Design review of a helical minibinder against an ImmA/IrrE family metallo-endopeptidase

The target, from a Peptococcaceae bacterium: MIQLHWAINRAFEVLEKYDLWDTYVGLRQLRMICDNQDVYYTTFPFRGRIRERYVRTSDDIKVLTVDRRALGDTAMHKHLIAHGLGHHFLHQGNHCHLHTLYLDKQEIEAEQFAAVLLVPPGVLRSEDSWTPKKIALRCRVPTNVAARRFRIMERVGM

The starting binder, 63 residues long: MKKLLYKLFIKALEEQKKNLKEALKSAKPGKKKKLTKKLEELEEEIKDEIKIAKELVKEEEKQ

The site centres on a target sheet carrying Tyr40, Thr42, Phe44, Arg53 and Val55. The binder's first helix lies across it, with Phe9 nestled among the target's Phe44, Arg53, Val55, Val63 and Thr65. Its second helix runs from the target's Leu98, Thr100 and Asp104 to an arginine-rich loop following Phe44. All structures and outcomes here are computed predictions, untested by experiment. Each candidate adds mutations to the template, the best design so far, and is ranked against it.

E45Y + E55I ranks far lower, with no reliable pose. In the template, binder Glu45 forms salt bridges with target Arg49 and Arg53, and Glu55 with Arg47. Replacing both acids removes charge complementarity to this basic region, which may explain the drop, as may the bulk of tyrosine.

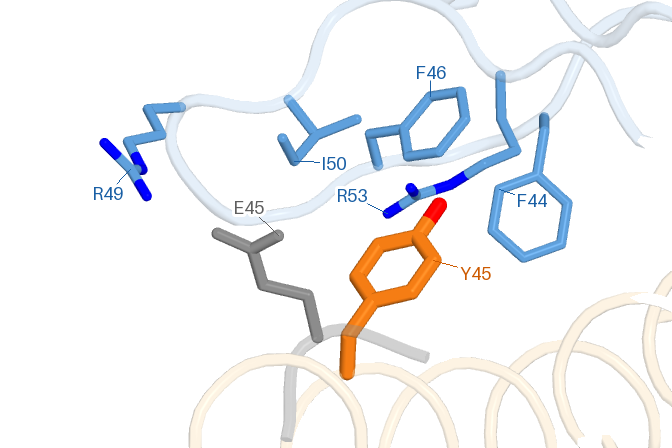
E45Y overlaid on the template's pose near target Arg49, Ile50 and Arg53, with the old side chain gray, the new one orange and target residues blue. Dashes in these pictures mark polar contacts in a single prediction; only those that persist from model to model count as bonds in the text.

F9L + A53M also falls far below the template and cannot be placed confidently. Leucine probably fills less of the hollow occupied by the binder's Phe9 ring, while methionine may crowd target Phe44, which Ala53 lies against. Either could be responsible.

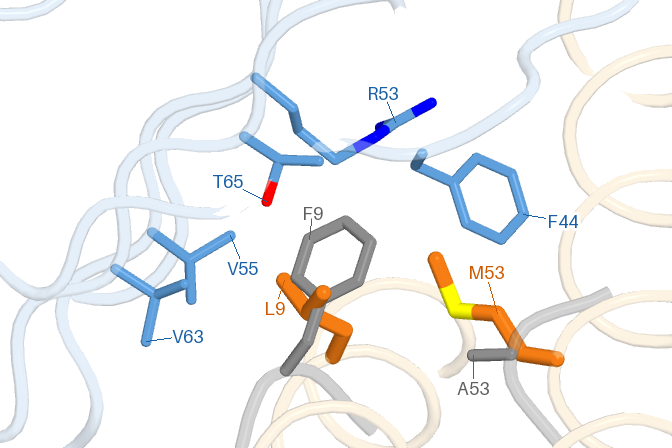
F9L + A53M with target Phe44, Arg53, Val55, Val63 and Thr65.

L35E + D48E ranks higher and becomes the template. Binder Leu35 rests on target His99 and Thr100, with a backbone hydrogen bond to the latter; Glu35 keeps only the packing against Thr100. At binder position 48, a salt bridge to target Arg47 fades to a glancing contact. Binder Leu39 moves from target Leu98 to Thr100. These contacts do not explain the gain, though glutamate generally suits a helix better than aspartate.

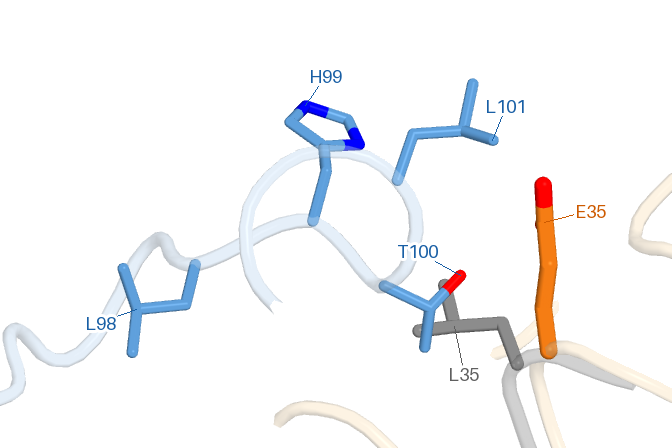
L35E beside target Leu98, His99, Thr100 and Leu101.

With L5A + E49K the rank drops steeply and the pose becomes uncertain. Alanine shortens the binder side chain that covers target Tyr40 and Thr42. Binder Glu49 lies along target Phe44 and Phe46 and pairs with Arg53, so lysine would plausibly turn attraction into repulsion.

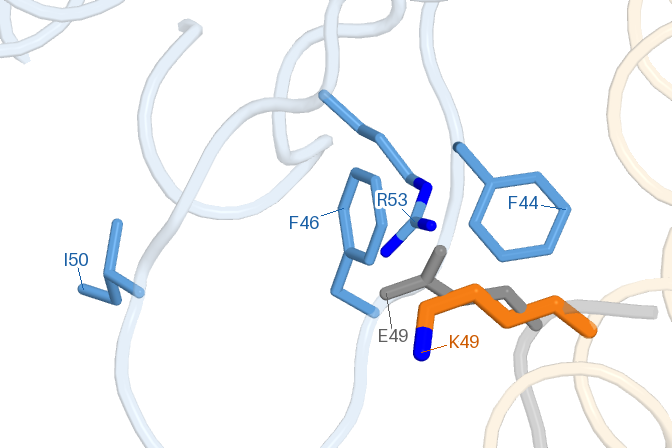
E49K with target Phe44, Phe46, Ile50 and Arg53.

N19K + K51E ranks higher, and both mutations are carried forward. Binder Asn19 has no steady contact, whereas Lys19 just reaches target His95 and Leu98. Binder position 51 stays off the interface, but the binder's Glu45 and Glu49 gain salt bridges to target Arg51, and its Leu13 meets Arg53. A more negative second helix may suit the basic loop, though neither mutation is tested alone.

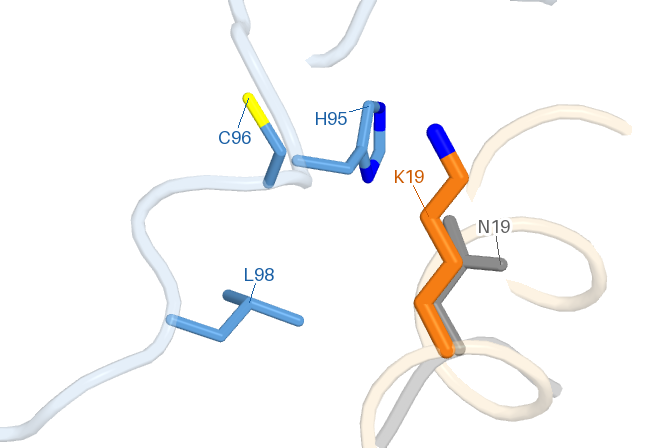
N19K near target His95, Cys96 and Leu98.

E35L + L39E ranks about level, so the template stays. The restored binder Leu35 makes no steady contact, where Glu35 touches target Thr100. Binder Glu39 trades leucine's packing on target Leu98 for faint contacts with Leu98, His99, Thr100 and Leu103. This edge seems tolerant, unless the two effects cancel.

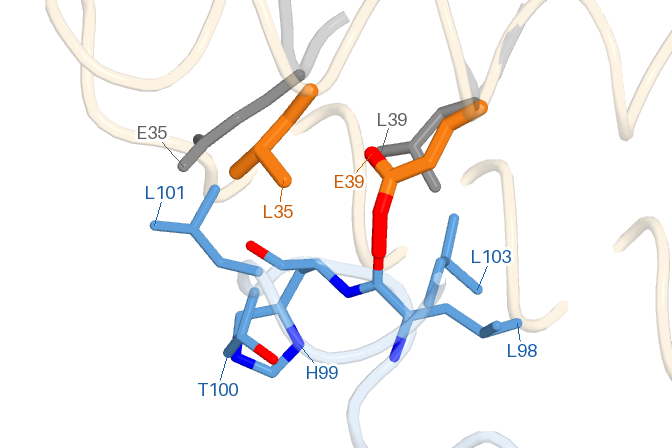
E35L + L39E with target Leu98, His99, Thr100 and Leu103.

M1N + L5V + Q16L ranks higher and is the new template. Binder residue 1 has no steady contact before or after, and Val5 covers target Tyr40 and Thr42 as leucine does. Binder Leu16, like glutamine, only grazes target Val55 and Leu98, and no longer reaches His95. Binder Ile46 now meets target Arg53, while Leu13 withdraws from it. A less polar residue 16 might help near those hydrophobic side chains, but the contacts offer no clear cause.

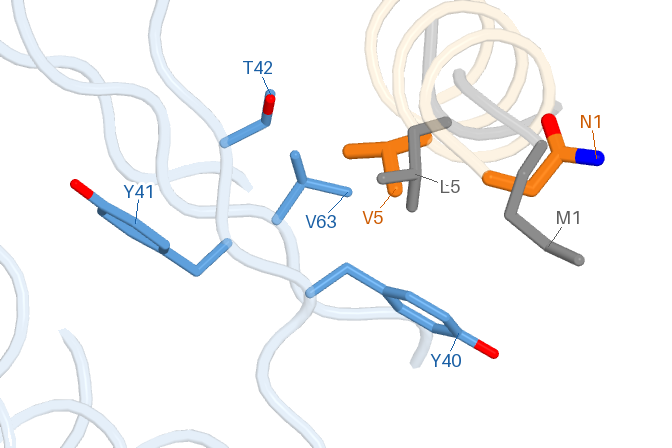
M1N + L5V with target Tyr40, Tyr41, Thr42 and Val63.

V5T + L42D + E45N leaves the rank essentially unchanged and is not kept. Binder Thr5, similar in shape to valine, retains target Tyr40 and Thr42. Asn45 stays against target Ile50 but gives up the salt bridge to Arg53, while Asp42 forms one where leucine hardly made contact. One bridge may substitute for the other.

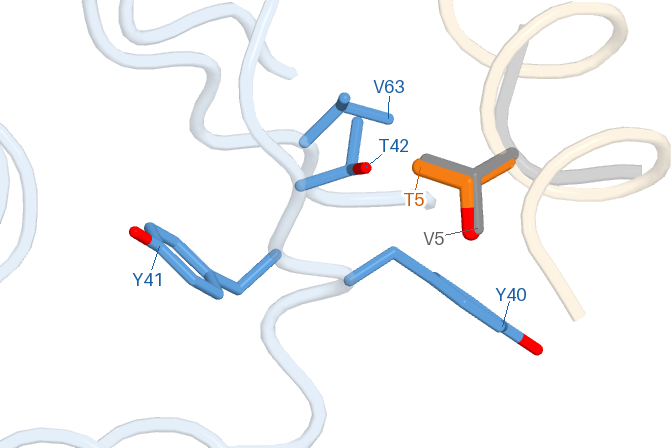
V5T beside target Tyr40, Thr42 and Val63.

K19E + E49Q likewise ranks alongside the template, which is retained. Binder residue 19 only skims target Leu98 with either charge. Gln49 preserves the packing on target Phe44 and Phe46 and replaces the Arg53 salt bridge with a hydrogen bond. This suggests that reach and a polar tip matter more at binder position 49 than formal charge.

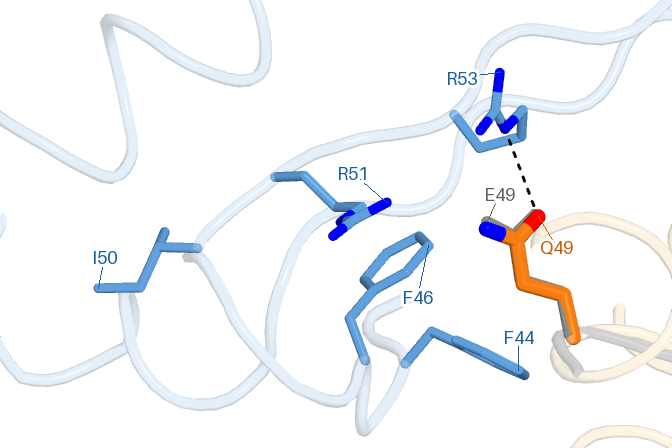
E49Q with target Phe44, Phe46, Arg51 and Arg53.

K38R + A53Y + L56Y ranks far lower and yields no trustworthy pose. In the template, binder Lys38 touches target Thr100 and pairs with Asp104, a pairing arginine could in principle keep. The likelier problem is fitting two tyrosines where binder Ala53 and Leu56 already sit against target Phe44.

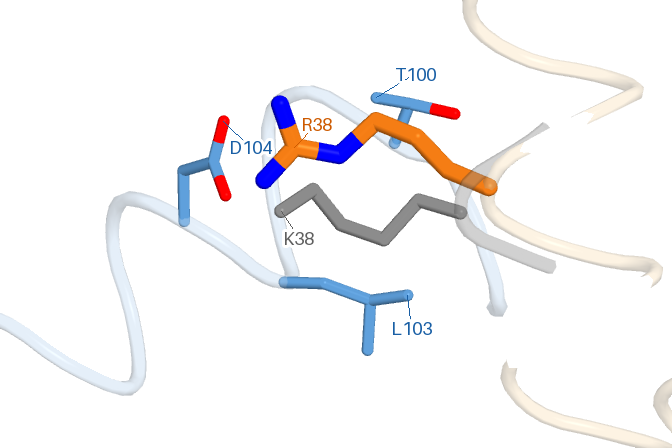
K38R overlaid on the template's pose beside target Thr100, Leu103 and Asp104.

A12N + E49V + L56F lands far beneath the template, again without a dependable pose. Asparagine puts a larger, polar group where binder Ala12 meets target Val55. Valine at 49 cannot hydrogen-bond to target Arg53, and phenylalanine at 56 adds bulk by target Phe44 and Pro45. Any of these could contribute.

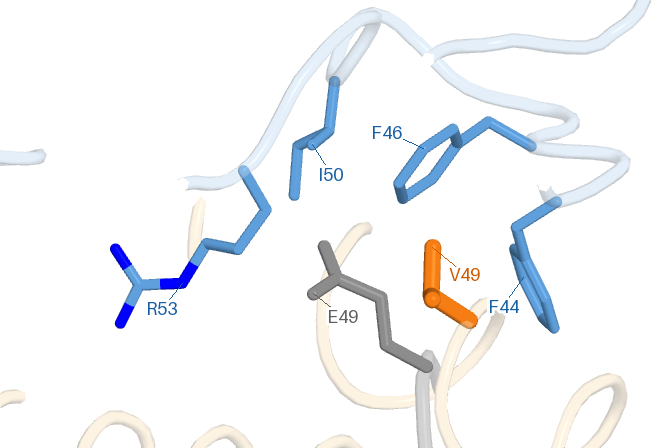
E49V with target Phe44, Phe46, Ile50 and Arg53.

K3A + E45N + E48D makes no appreciable difference to the rank and is set aside. Binder residue 3 stays clear of the target, and Asp48 loses glutamate's faint touch on target Arg47. Asn45 again keeps target Ile50 without the Arg53 bridge, while binder Tyr6 gains contacts with target Thr43 and Phe44. With no new acid at 42 this time, the charge at binder position 45 looks dispensable.

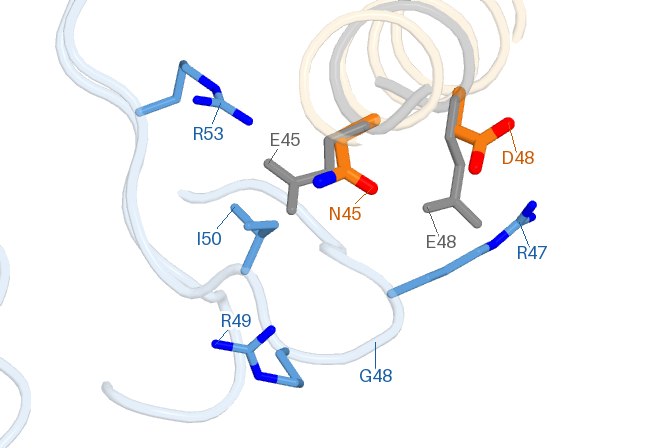
E45N + E48D near target Arg47, Arg49, Ile50 and Arg53.

K38M + I46H ranks far lower. Binder Met38 loses lysine's contact with target Thr100 and its salt bridge to Asp104, merely brushing Leu101. His46 hydrogen-bonds to target Arg53 where isoleucine lies against it, and binder Glu45 loses its bridge to that arginine. The missing lysine charge and the more polar residue 46 are both plausible causes.

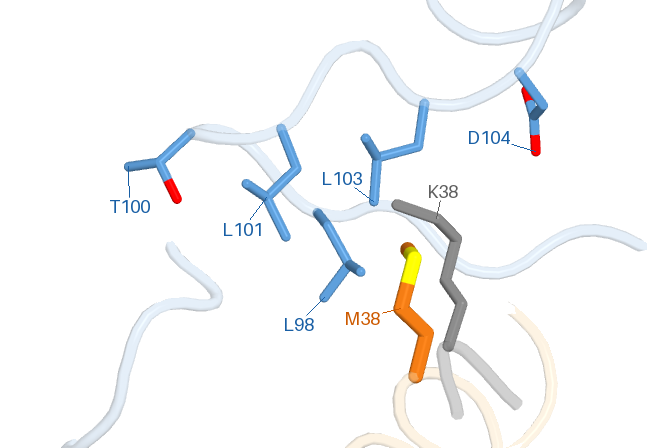
K38M with target Thr100, Leu101 and Asp104.

For K11G + L13F + E35Y the rank is far lower and no confident placement emerges. Glycine removes the side chain by which binder Lys11 touches target Thr57 and pairs with Asp59, and it tends to destabilize helices. Phenylalanine enlarges binder Leu13, which only just reaches target Arg53 and Val55. Binder Glu35 bonds to target Thr100 through its backbone, so tyrosine's effect there is unclear.

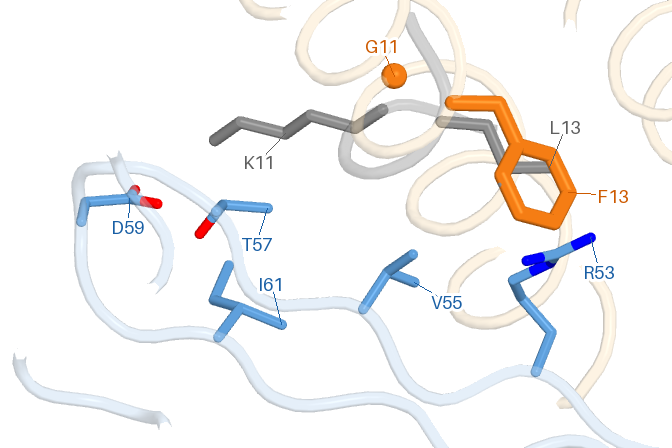
K11G + L13F overlaid on the template's pose with target Arg53, Val55, Thr57 and Asp59.

E49D + A53V ranks well below the template, a large drop. Binder Asp49 keeps target Phe44 and Arg53 and adds a salt bridge to Arg47, but loses Phe46. Val53 still touches target Phe44, while the first helix loses contacts with target Val55, Thr57 and Leu98. The shorter acid or the bulkier valine may unsettle the fit, and the extra bridge does not compensate.

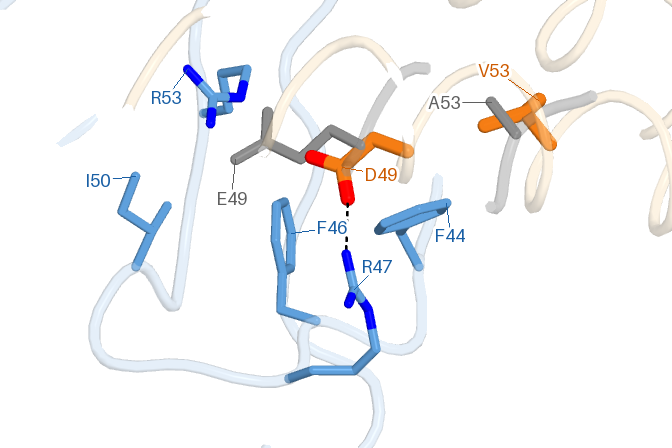
E49D + A53V with target Phe44, Phe46, Arg47 and Arg53.

L13F + E49S ranks far lower, and the pose shifts. Binder Phe13 now presses on target Phe46, Arg53 and Val55, while Ser49 keeps Phe44 but loses Phe46 and Arg53. Binder Phe9 loses target Arg53 and Val55, and Val5 loses Tyr40. The new ring may displace the central packing, or serine may be too short to hold the second helix in place.

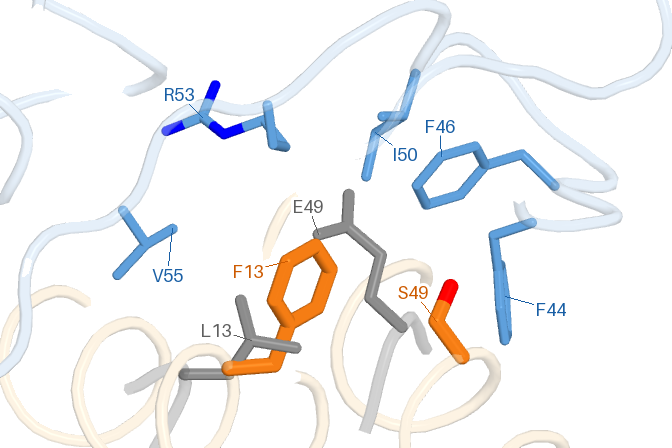
L13F + E49S with target Phe44, Phe46, Arg53 and Val55.

The best design overall carries M1N + L5V + Q16L + N19K + L35E + D48E + K51E. It ranks far higher than the start, with a confidently predicted interface.

Its sequence: NKKLVYKLFIKALEELKKKLKEALKSAKPGKKKKETKKLEELEEEIKEEIEIAKELVKEEEKQ

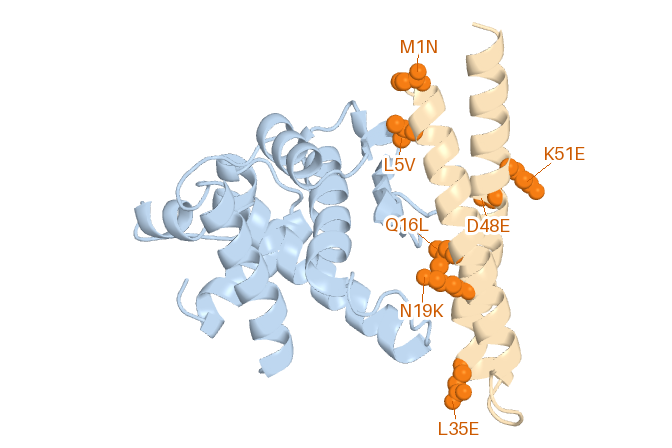
The final complex, with the target pale blue, the binder pale orange and side chains that differ from the start as orange spheres.

The predictions favor keeping the central packing intact and varying its margins, with the caveat that every candidate combines mutations. On the binder's first helix, that means the Phe9 ring on the target's sheet, a small Ala12 against Val55, and a modest branched residue such as valine or threonine at 5 over Tyr40 and Thr42. Binder Lys11 pairs with target Asp59, while binder Tyr6 and Glu15, never varied, hydrogen-bond to target Arg68 and Ser58.

On the second helix, the predictions favor glutamate or glutamine at 49, long enough to span target Phe44 and Phe46 and bond to Arg53. Binder Ala53, Ile52 and Leu56 cover target Phe44, Ile46 lies against Arg53, and Lys38 pairs with Asp104. Binder positions 19, 35, 39, 45 and 48 show some latitude. The changes to avoid are those recurring in much lower-ranked candidates: anything larger than alanine at 53, aromatics at 13 or 56, replacing Lys38, and short, hydrophobic or positive side chains at 49.